# A helical minibinder against a Maribacter STAS domain

The starting design is a 92-residue minibinder that lays its first two helices against the strands and adjoining loops of a STAS domain-containing protein from Maribacter.

Target: MKINIIVLLIKNKPNKIMATEIKEINGMFQIVGSITSANCHAIKSHLESTLVTGKDLLLSIEKVISIDASGAFILEALYKKAGLENLVISIFGLENDDIQEVMSTTKTRYILSNDRV

Starting design: DLSEDERIVRLIIRKIRSTPRLSLRAMLIYLRWLFSNSRIEPEDVESFIRLIERKAKPKDRRKIRRIIRRYANQYNRRRGGGGRRRVRIAAA

This is the structural model for those sequences.
């Protein structure tokens, strides 16, 4: 049964209600939906436009209902890029139970709680 | 919407509490957001300011106090007189 479940997850397309939106509310960006290999590069490119202008970024993933390893690594890449450019990206996701296991397994959860000392 | 602004404030407060010390740039981001949002009550703004000051590195305290004072003055002007409570910054 586990083999069938893994194959099913690989074959199934993401839930269509998980079409991803990026909203900006009072200077905070929110991602609503999923962050997966299918869309993570588009998400990264959109958010990078803010960093390219030399502006810090506030980003909430508290309303993300699904993330995979590719999604987690893209968020970490944004976090590291900001640090290299002496900018701050502050990512809010500590209350979102749907992302914690993937971010723990990929060792990216630290980006949700760390600011530079 | 009021509940969304309150959620954002709560998210920021939790992040600050989980952080031992804030960098100057992080403090500026949170302060800039806070003082741009006139829908947050002055009492909550004052509490937020006190939290920021506690988390500031000693070397940054004088600068952050000066910046807070400037933002608070601008915030109070934007709210107008209208009988509304003003944000007060204690001399420290």
């Amino acid at each position: 049964m586990k083999i069938n479940i893994i194959v099913l997850l690989i074959k199934n397309k993401p839930n269509k209600i998980m079409a991803t939106e990026i909203k900006e509310i009072n200077g905070m960006f929110q991602i609503v939906g999923s962050i997966t290999s299918a869309n993570c590069h588009a998400i990264k490119s959109h958010l990078e436009s803010t960093l390219v202008t030399g502006k810090d970024l506030l980003l909430s993933i508290e309303k993300v209902i699904s993330i995979d390893a590719s999604g987690a690594f893209i968020l970490e890449a944004l976090y590291k890029k900001a640090g290299l450019e002496n900018l701050v990206i502050s990512i809010f996701g500590l209350e979102n139970d749907d992302i914690q296991e993937v971010m723990s397994t990929t060792k990216t959860r630290y980006i949700l709680s760390n600011d530079r000392v | 919407d009021l509940s969304e602004d309150e959620r954002i404030v709560r998210l920021i407060i939790r992040k600050i509490r989980s952080t031992p010390r804030l960098s100057l740039r992080a403090m500026l981001i949170y302060l800039r957001w806070l003082f741009s949002n006139s829908r947050i009550e002055p009492e909550d703004v004052e509490s937020f300011i006190r939290l920021i000051e506690r988390k500031a590195k000693p070397k940054d305290r004088r600068k952050i106090r000066r910046i807070i004072r400037r933002y608070a003055n601008q915030y109070n002007r934007r709210r107008g007189g209208g009988g509304r409570r003003r944000v007060r910054i204690a001399a420290a």

On binder helix 1, I8, L11 and I12 cover a patch formed by target M28 and F92, while R14 pairs with target E95. On helix 2, I29 and W33 settle around target L58, flanked by polar contacts from R25 and Y30. Every structure and binding effect here is a computational prediction, not a measurement. Each candidate is made from, and compared with, the best design so far, called the template. Residues belong to the binder unless marked as the target's.

## The ends of helix 1 and nearby helix 2

The first candidate is T19R+Y30M. Loop residue T19 only grazes target S113 and D115, whereas Y30 rests on target S90 and hydrogen-bonds to both it and target D115. Predicted affinity goes down, and the starting design remains the template. The variant cannot be placed reliably on the target. Losing the tyrosine's hydrogen bonds is a plausible cause, though T19R may contribute.

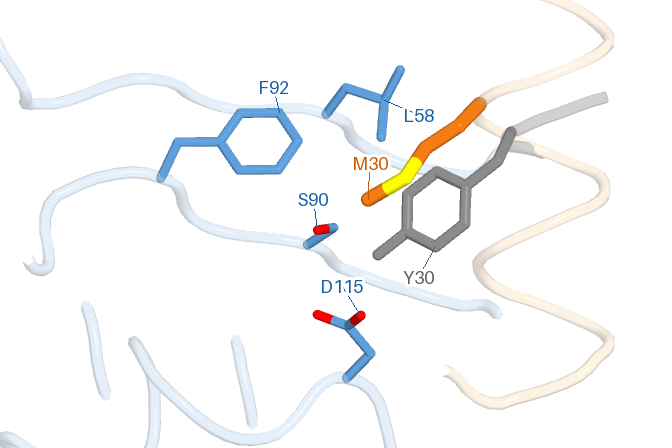
Y30M with target L58, S90, F92 and D115, showing the old side chain in gray, the new one in orange and the target's residues in blue. Only one of the repeated predictions is pictured each time, with dashes for its possible hydrogen bonds; some don't hold up in repeat predictions, and the text doesn't count them.

In S18R+A90P, the serine being replaced lies at the fringe of target L94 and S113, and A90 has no lasting contact. Computed affinity probably rises above the template's, and both mutations are kept. R18 reaches target L94 and forms a salt bridge with target E95. That extra reach is the likelier explanation, but the proline, still off the interface, is not tested alone.

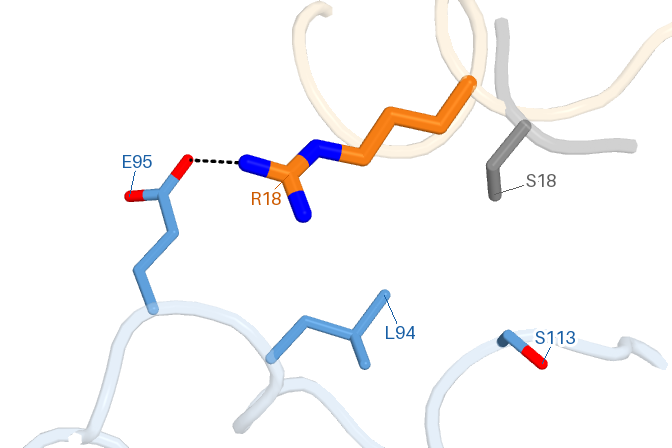
S18R beside target L94, E95 and S113.

D5E lengthens an acid that hydrogen-bonds to target N26. The variant is predicted to perform better than the template and replaces it. E5 now lies against target I25, suggesting that the added methylene supplies useful packing without changing the charge.

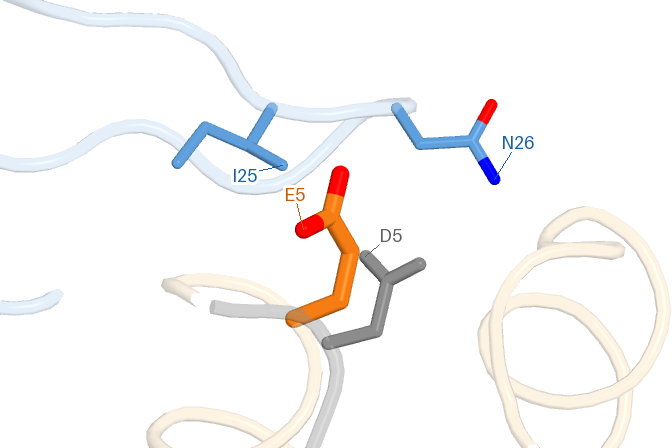
D5E with target I25 and N26.

## Helix 2 and the surface around target V88

L22A+R25F changes a loop leucine with no persistent contact and an arginine that salt-bridges to target D56, bonds to the backbone of target N86 and leans on target V88. Predicted affinity drops steeply, so the pair is discarded. No dependable binding mode emerges. Phenylalanine cannot reproduce the arginine's polar interactions, although shortening L22 could also unsettle the loop.

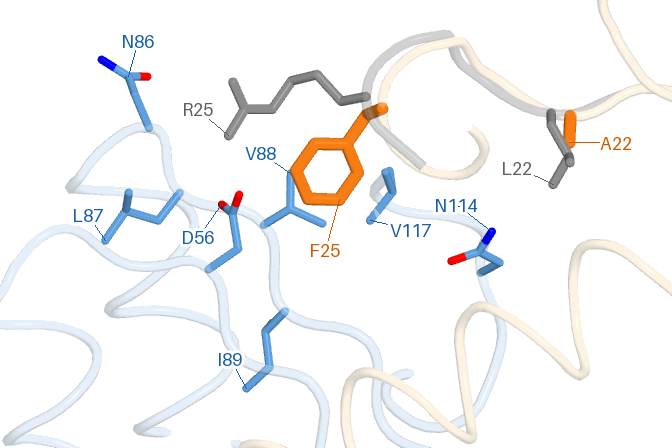
L22A+R25F superimposed on the template's pose, with target D56, N86, L87, V88, I89, N114 and V117.

Next comes I29L+D44T. I29 sits against target D56, L58 and V88, while D44, on helix 3, makes no sustained contact. Modelled affinity probably climbs above the template's, and both mutations carry forward. L29 has the same neighbors, and R7 now approaches the like-charged target K63. The contacts do not explain the gain; leucine's branching may fit better, or T44 may act indirectly.

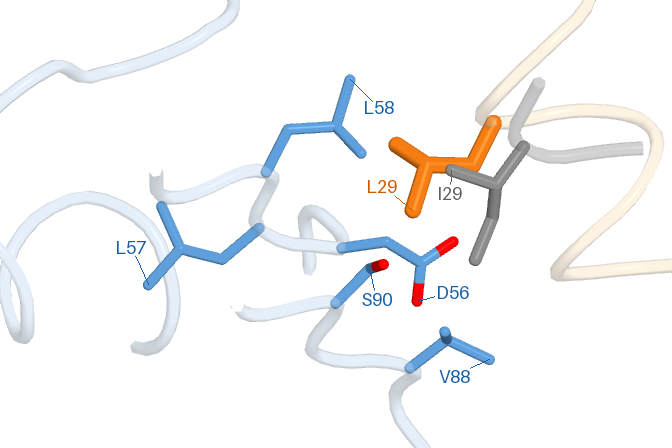
I29L among target D56, L57, L58, V88 and S90.

## The target's E95 loop and strand face

R14Y+T19L replaces the arginine that packs and pairs with target E95, along with a threonine skimming target N114 and D115. This candidate is predicted to perform far worse, and the template stands. Y14 touches target L94 and E95 without a salt bridge, and L19 stays marginal. I8 also loses target I25, and L11 loses target F92. The charge pair may help hold the whole helix in position.

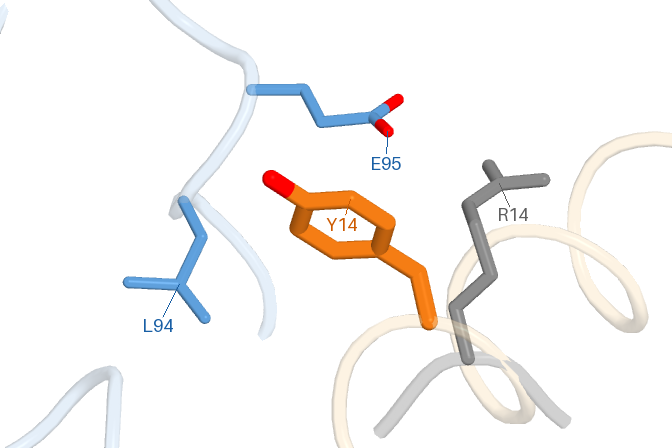
R14Y next to target L94 and E95.

I8V trims a side chain that spans target I25 and M28. Predicted affinity falls, so isoleucine stays. V8 reaches only target M28, which suggests that the missing carbon is needed to cover both hydrophobic partners.

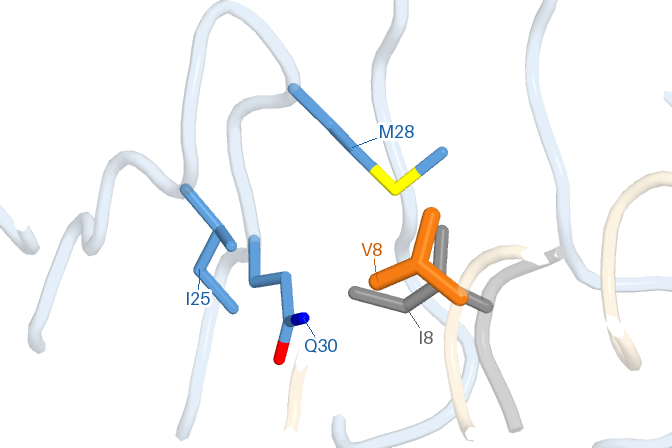
I8V with target I25, M28 and Q30.

L29E puts an acid where leucine meets target D56, L58 and V88. Computed affinity probably sinks far below the template's, and the mutation is dropped. The complex no longer has a trustworthy arrangement. A carboxylate here would presumably pay for shedding water against hydrophobic side chains and be repelled by target D56.

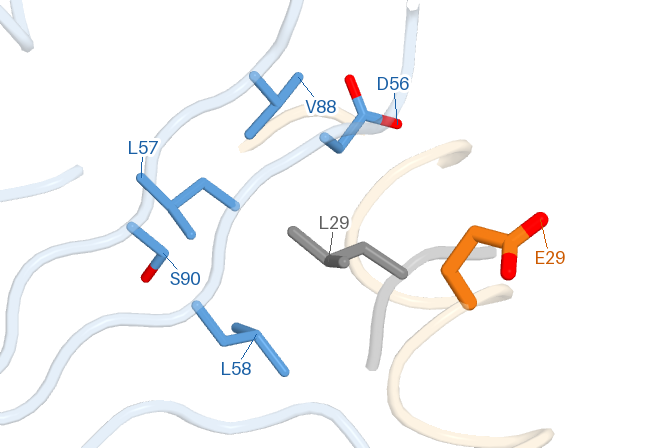
L29E overlaid on the template's pose, with target D56, L57, L58, V88 and S90.

R18S+L22F restores the original serine and enlarges the loop leucine. In the current template, R18 only brushes target L94 and E95, and L22 brushes target V117. Predicted performance is much worse, and neither mutation is kept. S18 and F22 make glancing contact with target S113 and D115, respectively, and R7 moves away from target K63. These small changes hardly explain the drop, though it agrees with the earlier hint that positive charge near target E95 helps.

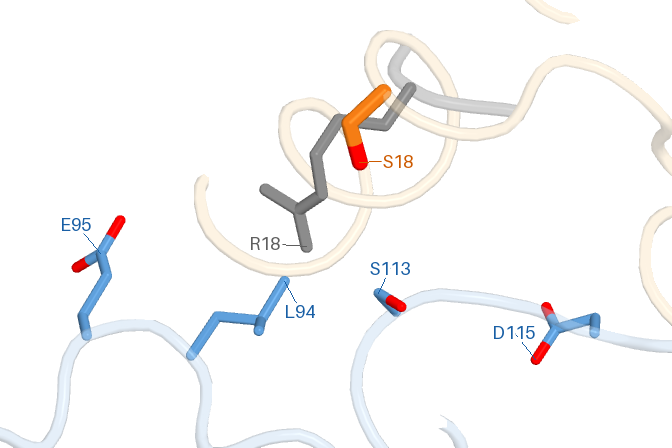
R18S with target L94, E95, S113 and D115.

L29H+N37H alters the leucine lying on target D56, L58 and V88, and a loop asparagine that touches and hydrogen-bonds to target N26. Predicted affinity goes down sharply, leaving the template unchanged. H29 keeps those neighbors and adds hydrogen bonds to target D56 and S90, while H37 bonds to the backbone of target N26. However, E4 loses its links to target Q30 and K63, and I8 loses target I25. The new bonds may not repay burying a polar ring and disturbing helix 1, but either histidine could be responsible.

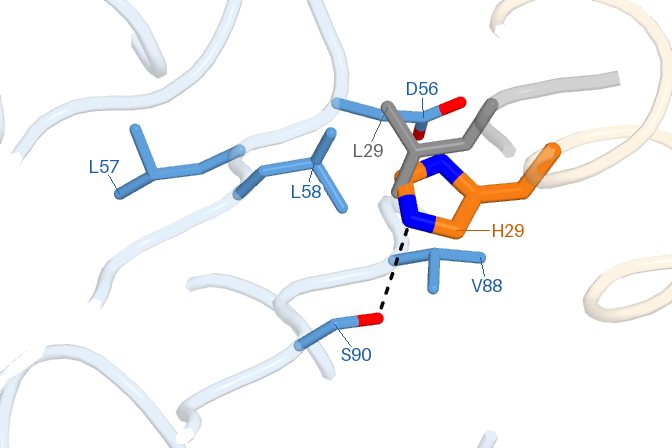
L29H among target D56, L57, L58, V88 and S90.

## The central face of helix 1

I8Y+S36W introduces aromatics where I8 covers target I25 and M28 and S36 just reaches target N26. Modelled affinity probably ends up far below that of the template, which is retained. Y8 keeps target M28 but trades target I25 for hydrogen bonds to target Q30 and S60, and W36 rests on target N26. Meanwhile I12 leaves target M28, and W33 loses contacts with target I25 and N26. The added bulk seems to displace neighbors that already fit.

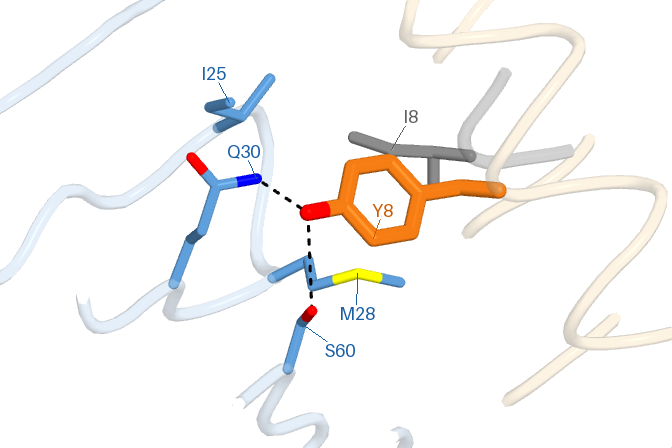
I8Y with target I25, M28, Q30 and S60.

L11W enlarges a residue lying against target E62 and F92. It is predicted to perform about on par with the template, which keeps its leucine. W11 retains both partners and extends to target Q30 and S60. There appears to be room for a large ring, but no clear reward for it.

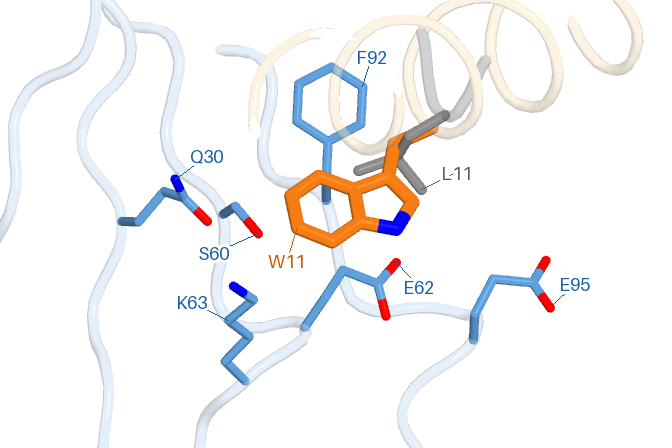
L11W with target Q30, S60, E62, K63, F92 and E95.

R14V changes only the arginine that lies along target E95 and salt-bridges to it. Predicted affinity declines, and R14 is retained. Valine scarcely reaches the glutamate, and L11 again loses target F92. Together with the tyrosine candidate, this points to a need for a long, positive side chain here.

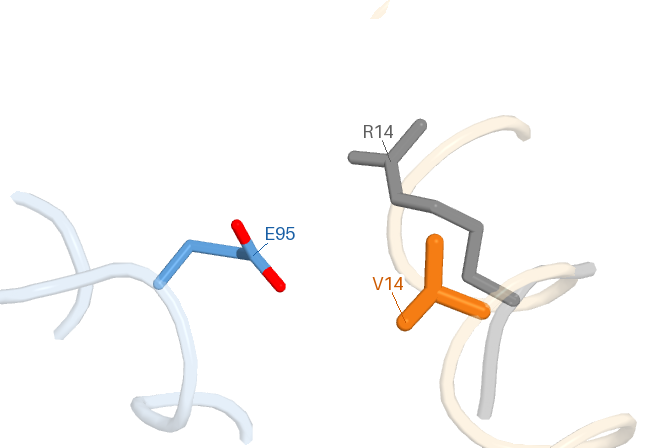
R14V opposite target E95.

L11H+N37M replaces the leucine on target E62 and F92 and the asparagine bonded to target N26. Computed affinity probably falls far below the template's, so both are set aside. H11 contacts target E62 and E95 but not F92, and M37 touches target N26 without a hydrogen bond. I8 and I12 also lose packing. Since leucine and tryptophan both reach target F92, that contact may be what position 11 needs, though N37M could share the blame.

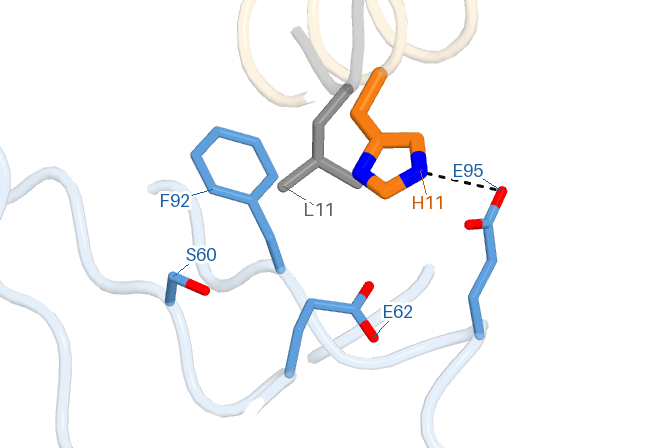
L11H with target S60, E62, F92 and E95.

## The target's V88–F92 strand and C-terminal tail

In K15Y+R25K, the outgoing lysine hydrogen-bonds to target S90 and the backbone of target I91, and lies against target F92 and N114. The arginine pairs with target D56 and touches target V88. The variant is predicted to perform worse, and the template holds. Y15 packs broadly and bonds to target E62 and the backbone of target G93, L94 and E95. K25 gives up target D56 and bonds to target N86, while I12 loses target M28. The new contacts are apparently worth less than those they replace, though the two mutations cannot be separated.

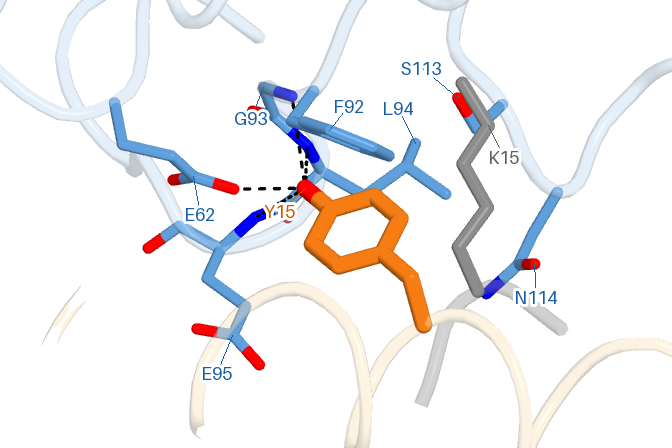
K15Y with target E62, F92, G93, L94, E95, S113 and N114.

A26H+S38D changes an alanine that lightly touches target V88 and V117 and a loop serine with no regular partner. Predicted affinity probably rises above the template's, and both mutations are adopted. H26 fits against target V88 and D115 and hydrogen-bonds to the backbone of target I89, while D38 stays off the interface. L22 gains target D115, and R25 exchanges its salt bridge for a hydrogen bond to target N86. Histidine plausibly fills an underused space, although an indirect effect of D38 remains possible.

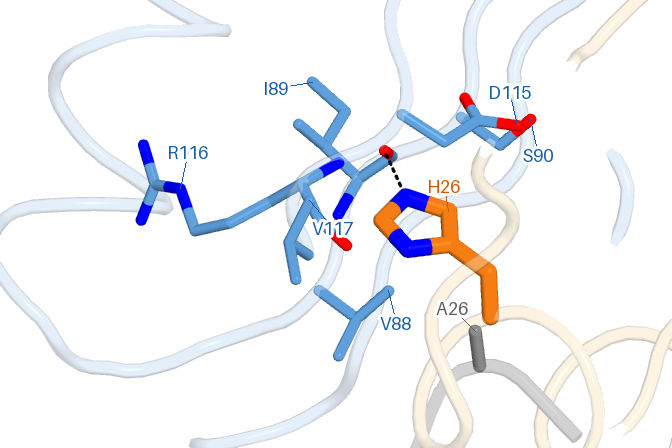
A26H with target V88, I89, S90, D115, R116 and V117.

## The interface as a whole

The best design is D5E+S18R+A26H+I29L+S38D+D44T+A90P. It is predicted to bind far better than the start, with a confidently modelled interface.

Final design: DLSEEERIVRLIIRKIRRTPRLSLRHMLLYLRWLFSNDRIEPETVESFIRLIERKAKPKDRRKIRRIIRRYANQYNRRRGGGGRRRVRIPAA

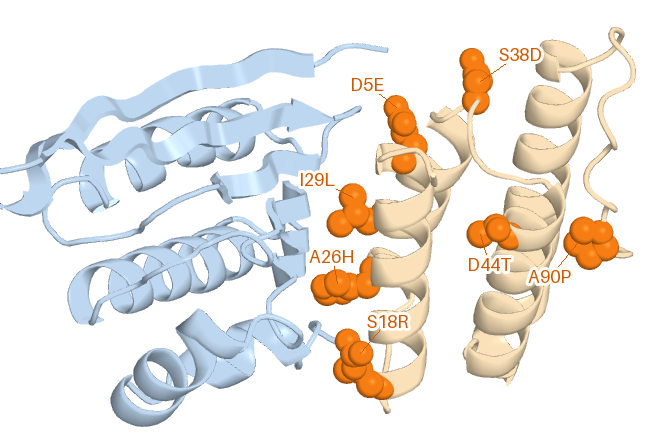
The final complex, with the target in pale blue, the binder in pale orange and side chains that differ from the start as orange spheres.

The predictions favor a hydrophobic center matched to the target's strands. That means isoleucine at 8 across target I25 and M28, nonpolar residues at 11 and 12 on target F92, and leucine at 29 on target L58 and V88. Y30 and W33 add aromatic packing and hydrogen bonds, though I12 and W33 are never varied.

Around that center, they favor arginines at 14 and probably 18 facing target E95, and glutamate at 5 against target I25. Paired mutations give weaker support to K15, R25, H26 and N37 as hydrogen-bonding partners, while D38, T44 and P90 may simply be passengers. The predictions argue against charged or polar residues at 29, a smaller or much bulkier residue at 8, and removing positive charge near target E95. They also discourage adding contacts at the expense of the packing already made by helix 1.